# Minibinder designs against an XRE family transcriptional regulator

Target, a helix-turn-helix domain XRE family transcriptional regulator: MNVGDRIKDLRIKKKLTQSDMAKKIGTGRANYAHMENNRVEIKHEFLQAIAKELDVSTDYLLGNSNSTVSDAHDLKKFLDQNMILFDGIPLTEEEISRIKGYLDALISRGGK

Starting binder: SDEESEEEESRRTGRLRIQMYNHLSPDLLREIFRILQDVARDFERENGVTISIRLEGNTFYIPINSAALALELVARMIAAIKAFLARNQ

In silico complex, binder last:
Amino acid sequence: MNVGDRIKDLRIKKKLTQSDMAKKIGTGRANYAHMENNRVEIKHEFLQAIAKELDVSTDYLLGNSNSTVSDAHDLKKFLDQNMILFDGIPLTEEEISRIKGYLDALISRGGK
Amino acid sequence: SDEESEEEESRRTGRLRIQMYNHLSPDLLREIFRILQDVARDFERENGVTISIRLEGNTFYIPINSAALALELVARMIAAIKAFLARNQ
């Protein structure tokens, strides 16, 4: 599958229109449609924004990973809904980054 | 009494705390508790530590003293909670 095909599949699963995505990532609908249809090279800034909105890694969109879910986005959603405290203090960005590293390692070791 | 103060200090020495949202039913919280206990058992075996998890209200209190191990344990617990909740849509 090409990058645009993965983006389109994920967008449809989230019930978002091309106009919705274009608005969210800061581009015109026609330019976004070219990205989905593999007619243009997707600039890194747009690829990062698309990955964020679709809750996957840029590596997944590029076909460099078998995981369909960005661990960073998953962890942030969990922390928005639930609170984790260490010594009575919410996790720092450094601690969150370390937890993300452990999550990535768990996925790799699971072979899935 | 001094016993009550010691229990409060023990609760405060649960250095890692996971506070779940109030919208979770008591049944779901109990199932999550069981899952976290299983995660803790594997973690104890692998790392040579003792972990006695407490659930009070919507908050899990986890008495782990190593900051590095705490972050690894949190990662495992988050993964297990998310997998469980995904199955119980």

All structures and outcomes described here were predicted by computation, with each design judged at its modelled interface, and none was measured.

## Design 1: V74L

V74L ranked higher than the starting binder and became the reference. On the binder's third helix, valine had contacted target I84 and I99, and leucine kept both while also reaching L91. The longer side chain probably filled this hydrophobic pocket more completely, although binder A67 lost contact with target F86.

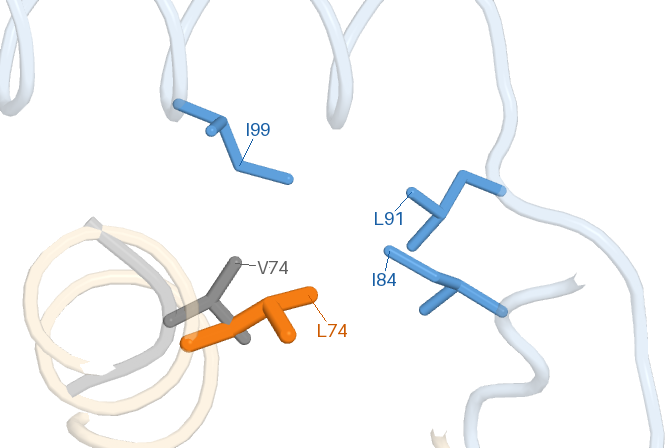
V74L with target I84, L91 and I99, showing the old side chain in gray, the new in orange and target residues in blue. Only one of the repeated predictions is pictured each time, with dashes for its possible hydrogen bonds; the text goes by what most predictions agree on, which may be fewer bonds.

## Design 2: R12K/L16V/R17Q/E72Q

R12K/L16V/R17Q/E72Q ranked level with the reference and was not kept. The loop residue K12 only grazed target D87, and V16, on the first strand, had less contact with target F86 than leucine had. Q17 preserved the backbone hydrogen bond to target L85, and Q72 still lay against target Y102, suggesting that neither interaction needed a charge.

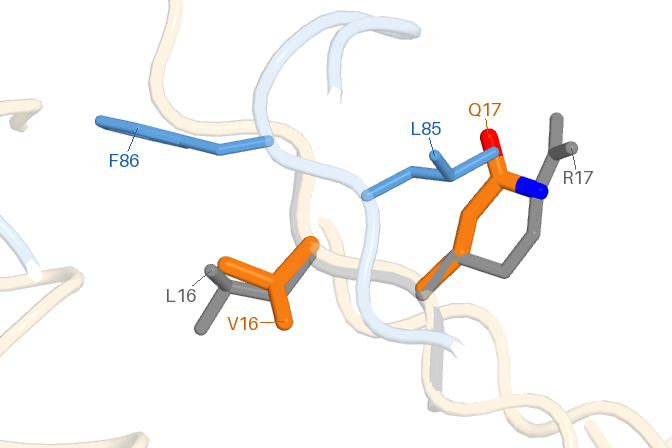
R17Q and L16V beside target L85 and F86.

## Design 3: G14A/K82M

G14A/K82M was predicted to leave binding about the same, so the reference stood. A14 lost glycine's faint contact with target F86 and D87. On the third helix, M82 stayed against target D74 and F78 but gave up lysine's salt bridge to D74. Binder R15 traded a hydrogen bond for a salt bridge with target D87 and gained contact with F86, so gains and losses may have cancelled.

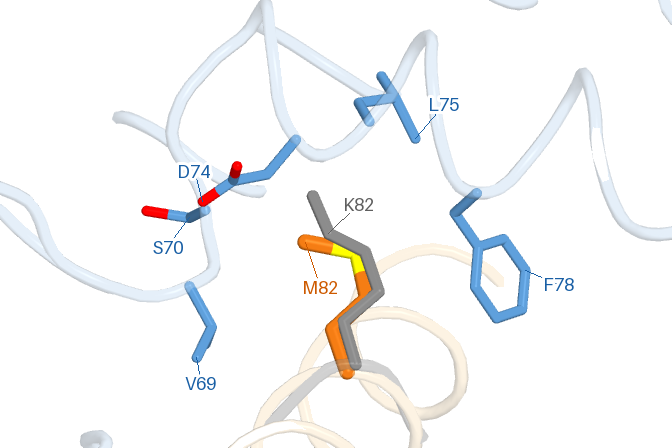
K82M near target D74, L75 and F78.

## Design 4: R12V

R12V was computed to be strongly unfavorable and was discarded. Arginine had rested against the acidic target D87, whereas the valine design had no reliable binding pose. Since lysine had been tolerated in design 2, a long, positive side chain may suit this loop position.

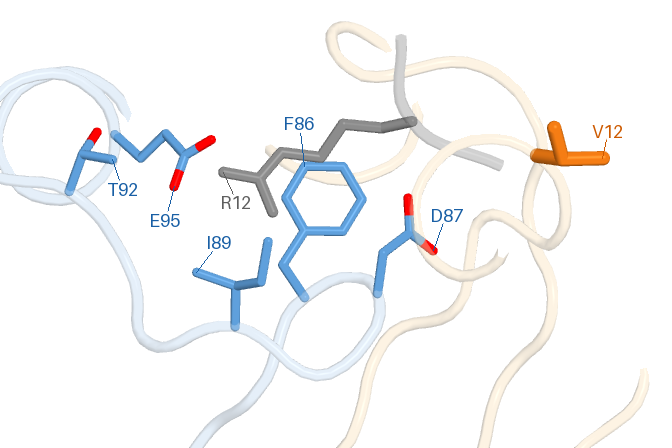
R12V overlaid on the earlier pose, near target F86, D87 and E95.

## Design 5: R15T

R15T ranked lower, leaving the reference in place. Threonine maintained the first strand's backbone pairing with target D87 but lost a further hydrogen bond to that residue. Binder I18 and L71 also lost contact with target I84 and F86, respectively, suggesting a looser fit in this sequence background.

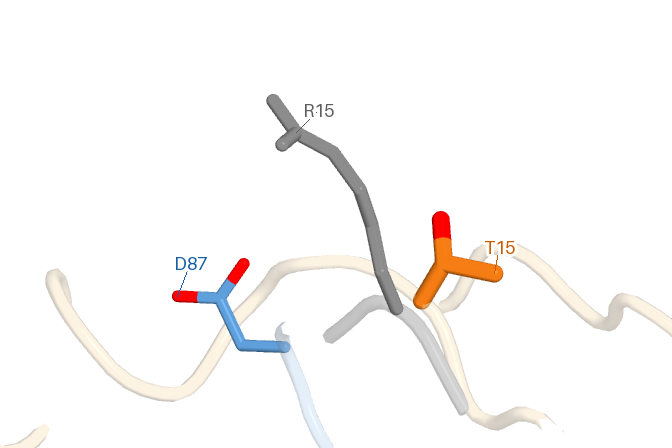
R15T beside target D87.

## Design 6: R15N

R15N was computed to be neutral and was not adopted. Asparagine reproduced arginine's hydrogen bonding with target D87. Those bonds apparently mattered more at position 15 than a positive charge did.

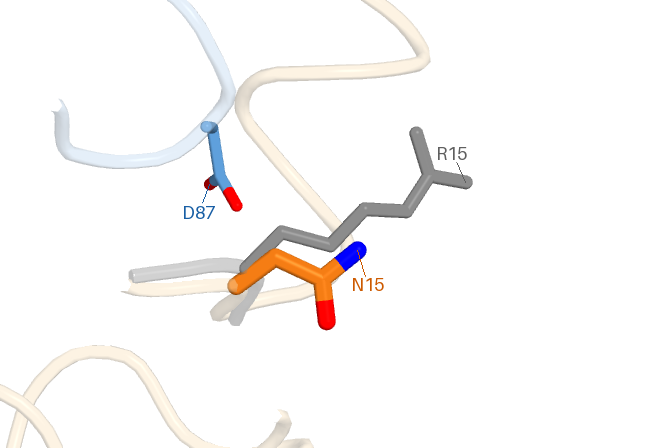
R15N beside target D87.

## Design 7: G14A/R15T

G14A/R15T was predicted to diminish binding sharply and was set aside. In the reference, G14 skimmed target F86 and D87 while R15 hydrogen-bonded to D87. The paired mutations yielded no dependable pose, so contacts could not explain why they fared worse than R15T alone.

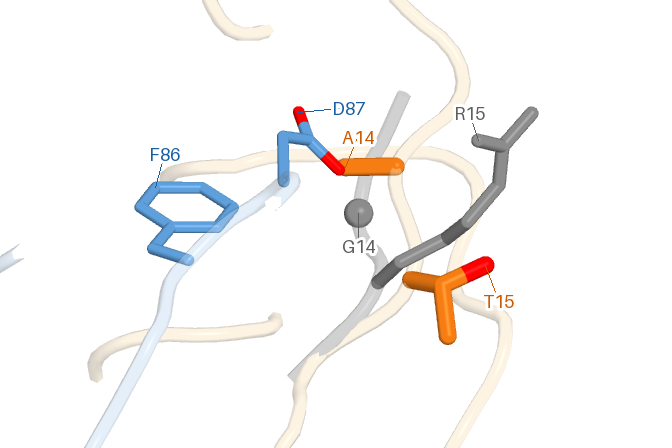
G14A and R15T overlaid on the earlier pose, beside target F86 and D87.

## Design 8: L74F

L74F ranked far lower, and leucine was retained. L74 had nestled among target I84, L91 and I99, but the phenylalanine design could not be placed with confidence. A pocket that favored leucine over valine was probably too tight for a rigid aromatic ring.

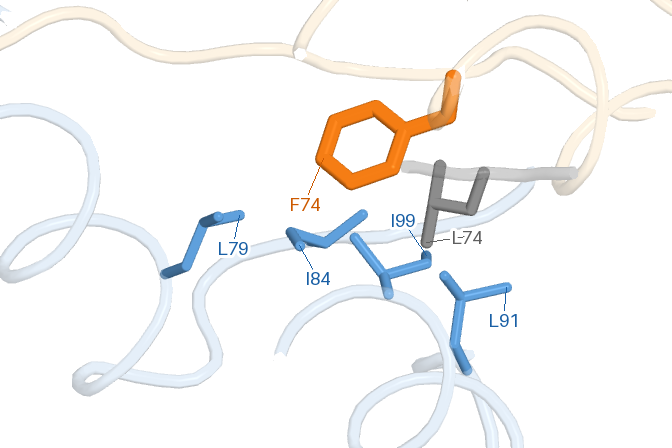
L74F among target L79, I84, L91 and I99.

## Design 9: I18R

I18R was computed to be highly unfavorable and was dropped. Isoleucine had projected from the first strand toward target F78 and I84, and its replacement left the pose uncertain. Burying a charge against these nonpolar residues would likely be costly.

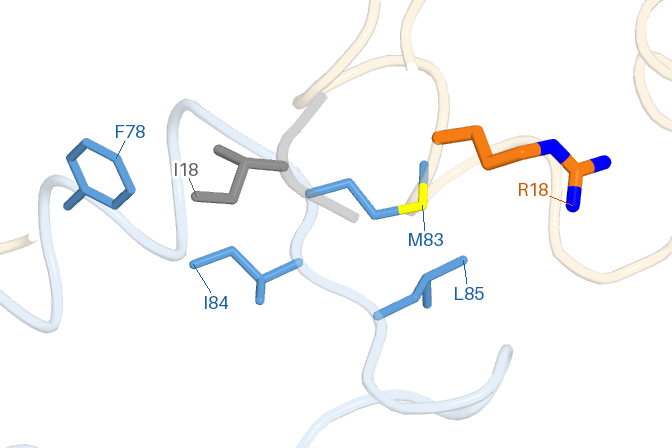
I18R overlaid on the earlier pose, near target F78, M83, I84 and L85.

## Design 10: R17T/M20L/F33K/K82M

R17T/M20L/F33K/K82M was predicted to boost binding and became the reference. In the loop after the first strand, L20 kept methionine's contact with target N82 and added F78, while binder A75 gained contact with target I99. T17 preserved the pairing with target L85, M82 again gave up the salt bridge to target D74, and position 33 remained off the interface. Extra hydrophobic contact was a plausible cause, but no mutation could be credited alone.

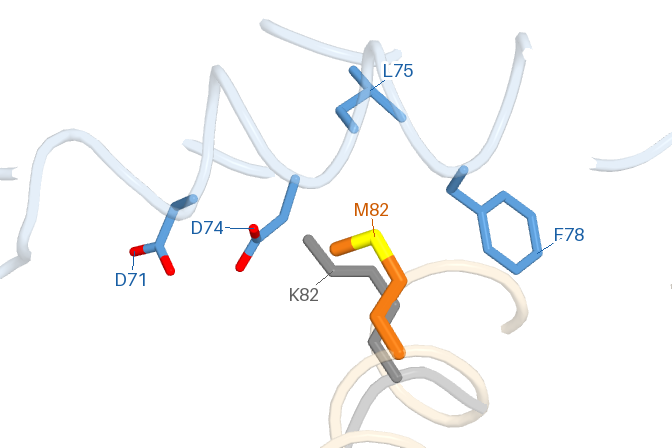
K82M near target D71, D74, L75 and F78.

## Design 11: Y21L/A70L/R76A/A79E

Y21L/A70L/R76A/A79E ranked far below the reference and was not kept. L21 retained tyrosine's contacts with target Q81 and N82, and position 76 stayed marginal to target L106. L70 met target F86 as alanine had, but binder L16 lost that contact. E79 pressed a carboxylate against the nonpolar target L103. Crowding near F86 or this misplaced charge could have contributed.

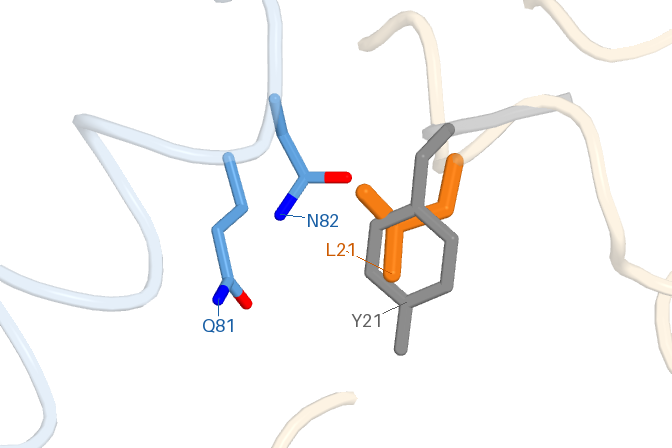
Y21L beside target Q81 and N82.

## Design 12: A67G/L71K/E72R/L74A

A67G/L71K/E72R/L74A was predicted to diminish binding greatly and was rejected. Along the third helix, K71 formed a salt bridge with target E95 but lost leucine's contacts with R98 and I99. R72 left target Y102, A74 no longer filled the pocket between target I84, L91 and I99, and position 67 remained peripheral. The binder shifted, and the new ion pair apparently could not replace the lost hydrophobic packing.

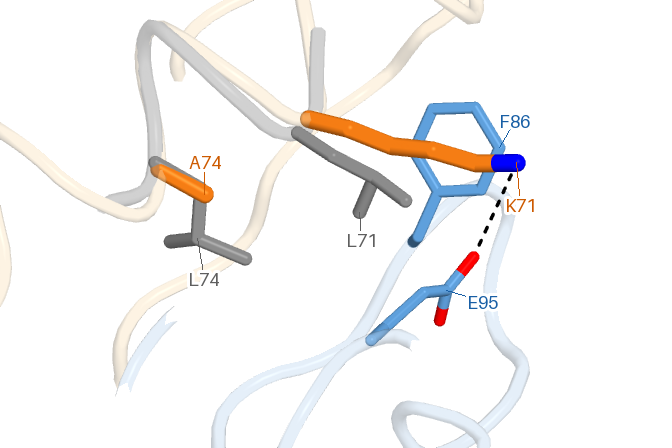
L71K and L74A with target F86 and E95.

## Design 13: R12E/Q19M/L71G/E72D

R12E/Q19M/L71G/E72D was computed to be very unfavorable, so the reference was unchanged. G71 lost leucine's contacts with target F86, E95 and I99, and D72 exchanged target Y102 for a salt bridge with R98. E12 lost its slight contact with the like-charged target D87, while M19 preserved the pairing with target M83. The binder again shifted, consistent with L71 helping to seat the helix, though its role was not isolated.

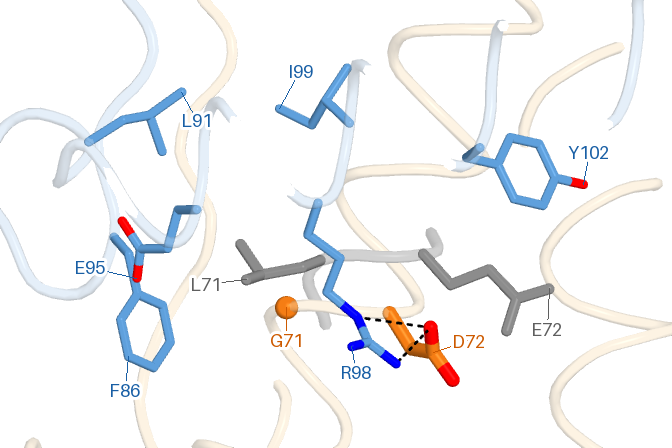
L71G and E72D near target F86, E95, R98, I99 and Y102.

## Design 14: T59V/A67G

T59V/A67G ranked about the same as the reference and was not carried forward. Position 59, on the third strand, had no lasting target contact, and position 67 only brushed target F86 with either residue. A67G was therefore unlikely to have been the main problem in design 12.

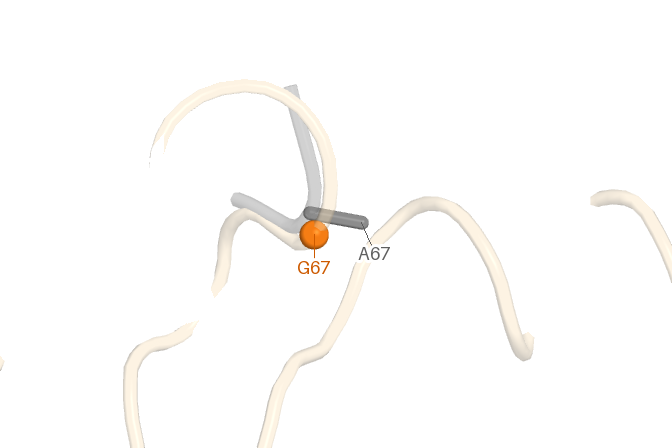
A67G, with no target residue close enough to be drawn.

## Design 15: A75V/I78Y

A75V/I78Y was predicted to diminish binding severely and was discarded. Binder A75 had fitted against target I99, Y102 and L103, and binder I78 against target L75 and F78. With both enlarged, no reliable pose emerged. Either mutation, or both, may have overfilled this closely packed face of the helix.

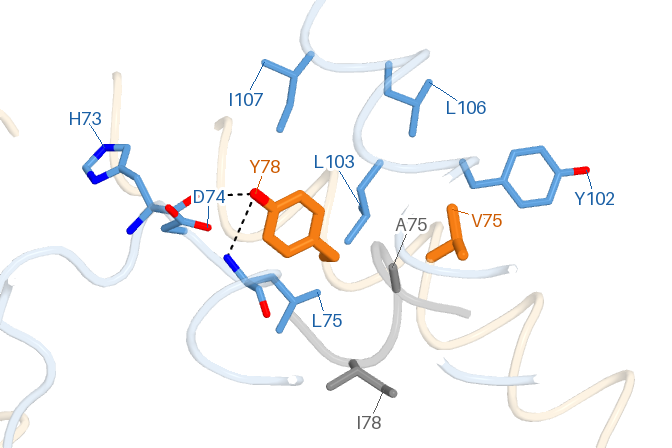
A75V and I78Y near target L75, Y102, L103 and L106.

## Design 16: S10A/G14A/R15T/A83E

S10A/G14A/R15T/A83E was computed to be favorable and became the reference. A14 now lay against target F86, T15 kept all of arginine's hydrogen bonding with target D87, and binder R12 gained a salt bridge to D87, although binder L71 lost target F86. Positions 10 and 83 made no steady target contact.

The same G14A/R15T pair had ranked far lower in design 7. Its effect evidently depended on S10A, A83E or the mutations inherited from design 10, and the contacts did not reveal which.

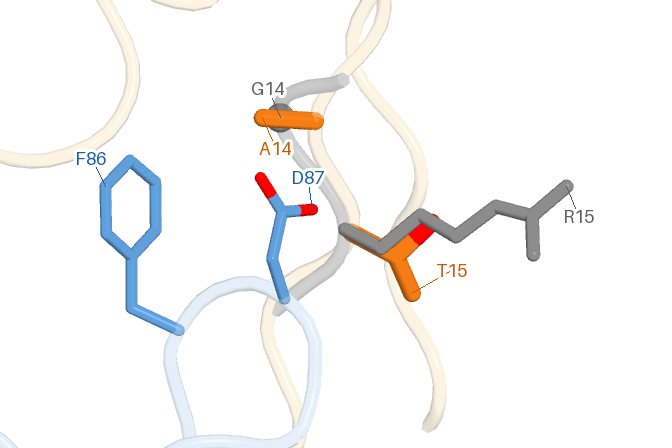
G14A and R15T beside target F86 and D87.

## Design 17: Q37E

Q37E had no appreciable effect on predicted binding and was not kept. Neither side chain at this position on the second helix engaged the target, which probably explained why the added charge mattered little.

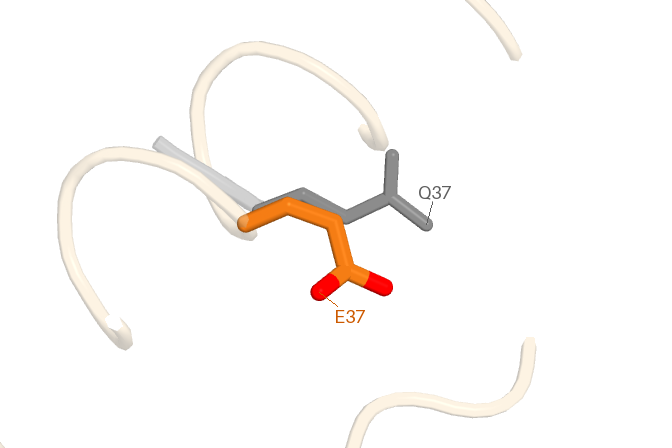
Q37E, with no target residue close enough to be drawn.

## Design 18: E4P/A79L

E4P/A79L ranked higher and became the reference. Alanine had scarcely reached target L103, whereas L79 extended from the third helix to L103, L106 and I107. Leucine suited this nonpolar patch, in contrast to the glutamate of design 11. Position 4 remained off the interface, making A79L the likelier contributor, although it was not tested alone.

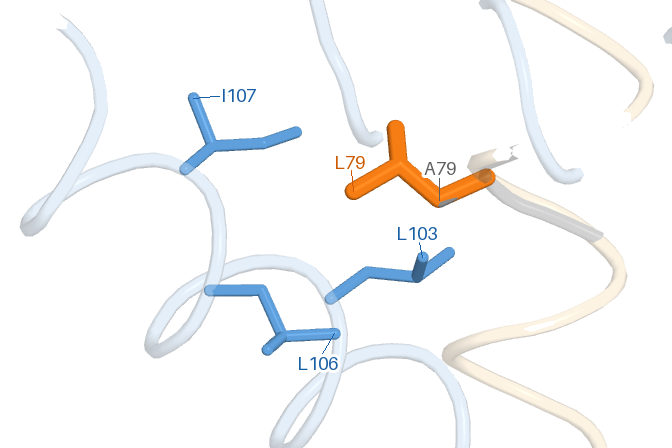
A79L against target L103, L106 and I107.

## The final design and what the target favors

Design 18 was the best overall and ranked far above the starting binder, with a confidently predicted interface. It carried E4P/S10A/G14A/R15T/R17T/M20L/F33K/V74L/A79L/K82M/A83E.

Final binder: SDEPSEEEEARRTATLTIQLYNHLSPDLLREIKRILQDVARDFERENGVTISIRLEGNTFYIPINSAALALELLARMILAIMEFLARNQ

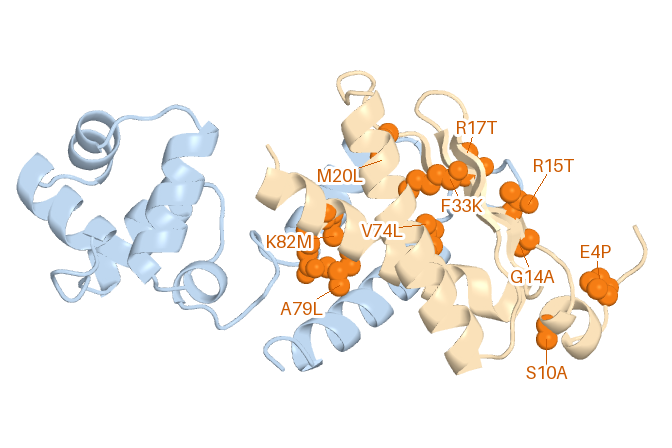
The final complex, with the target in pale blue, the binder in pale orange and side chains that differ from the start as orange spheres.

The predictions favored a binder strand whose positions 15, 17 and 19 paired through the backbone with target D87, L85 and M83. These positions accepted several side chains, provided the hydrogen bonding survived, and threonine at 15 depended on its background. Nearby, the favored arrangement placed a basic residue at 12 by target D87, with nonpolar residues at 18 and 20 against target I84 and F78.

On the third helix, the predictions favored aliphatic side chains matched to the available space: leucine at 71 against target I99, at 74 in the pocket of target I84, L91 and I99, and at 79 against target L103, L106 and I107. The best design also kept a small alanine at 75 and isoleucine at 78. The predictions argued against an aromatic ring at 74, enlarging 75 and 78 together, placing charges against nonpolar patches, and trading the helix's hydrophobic contacts for salt bridges.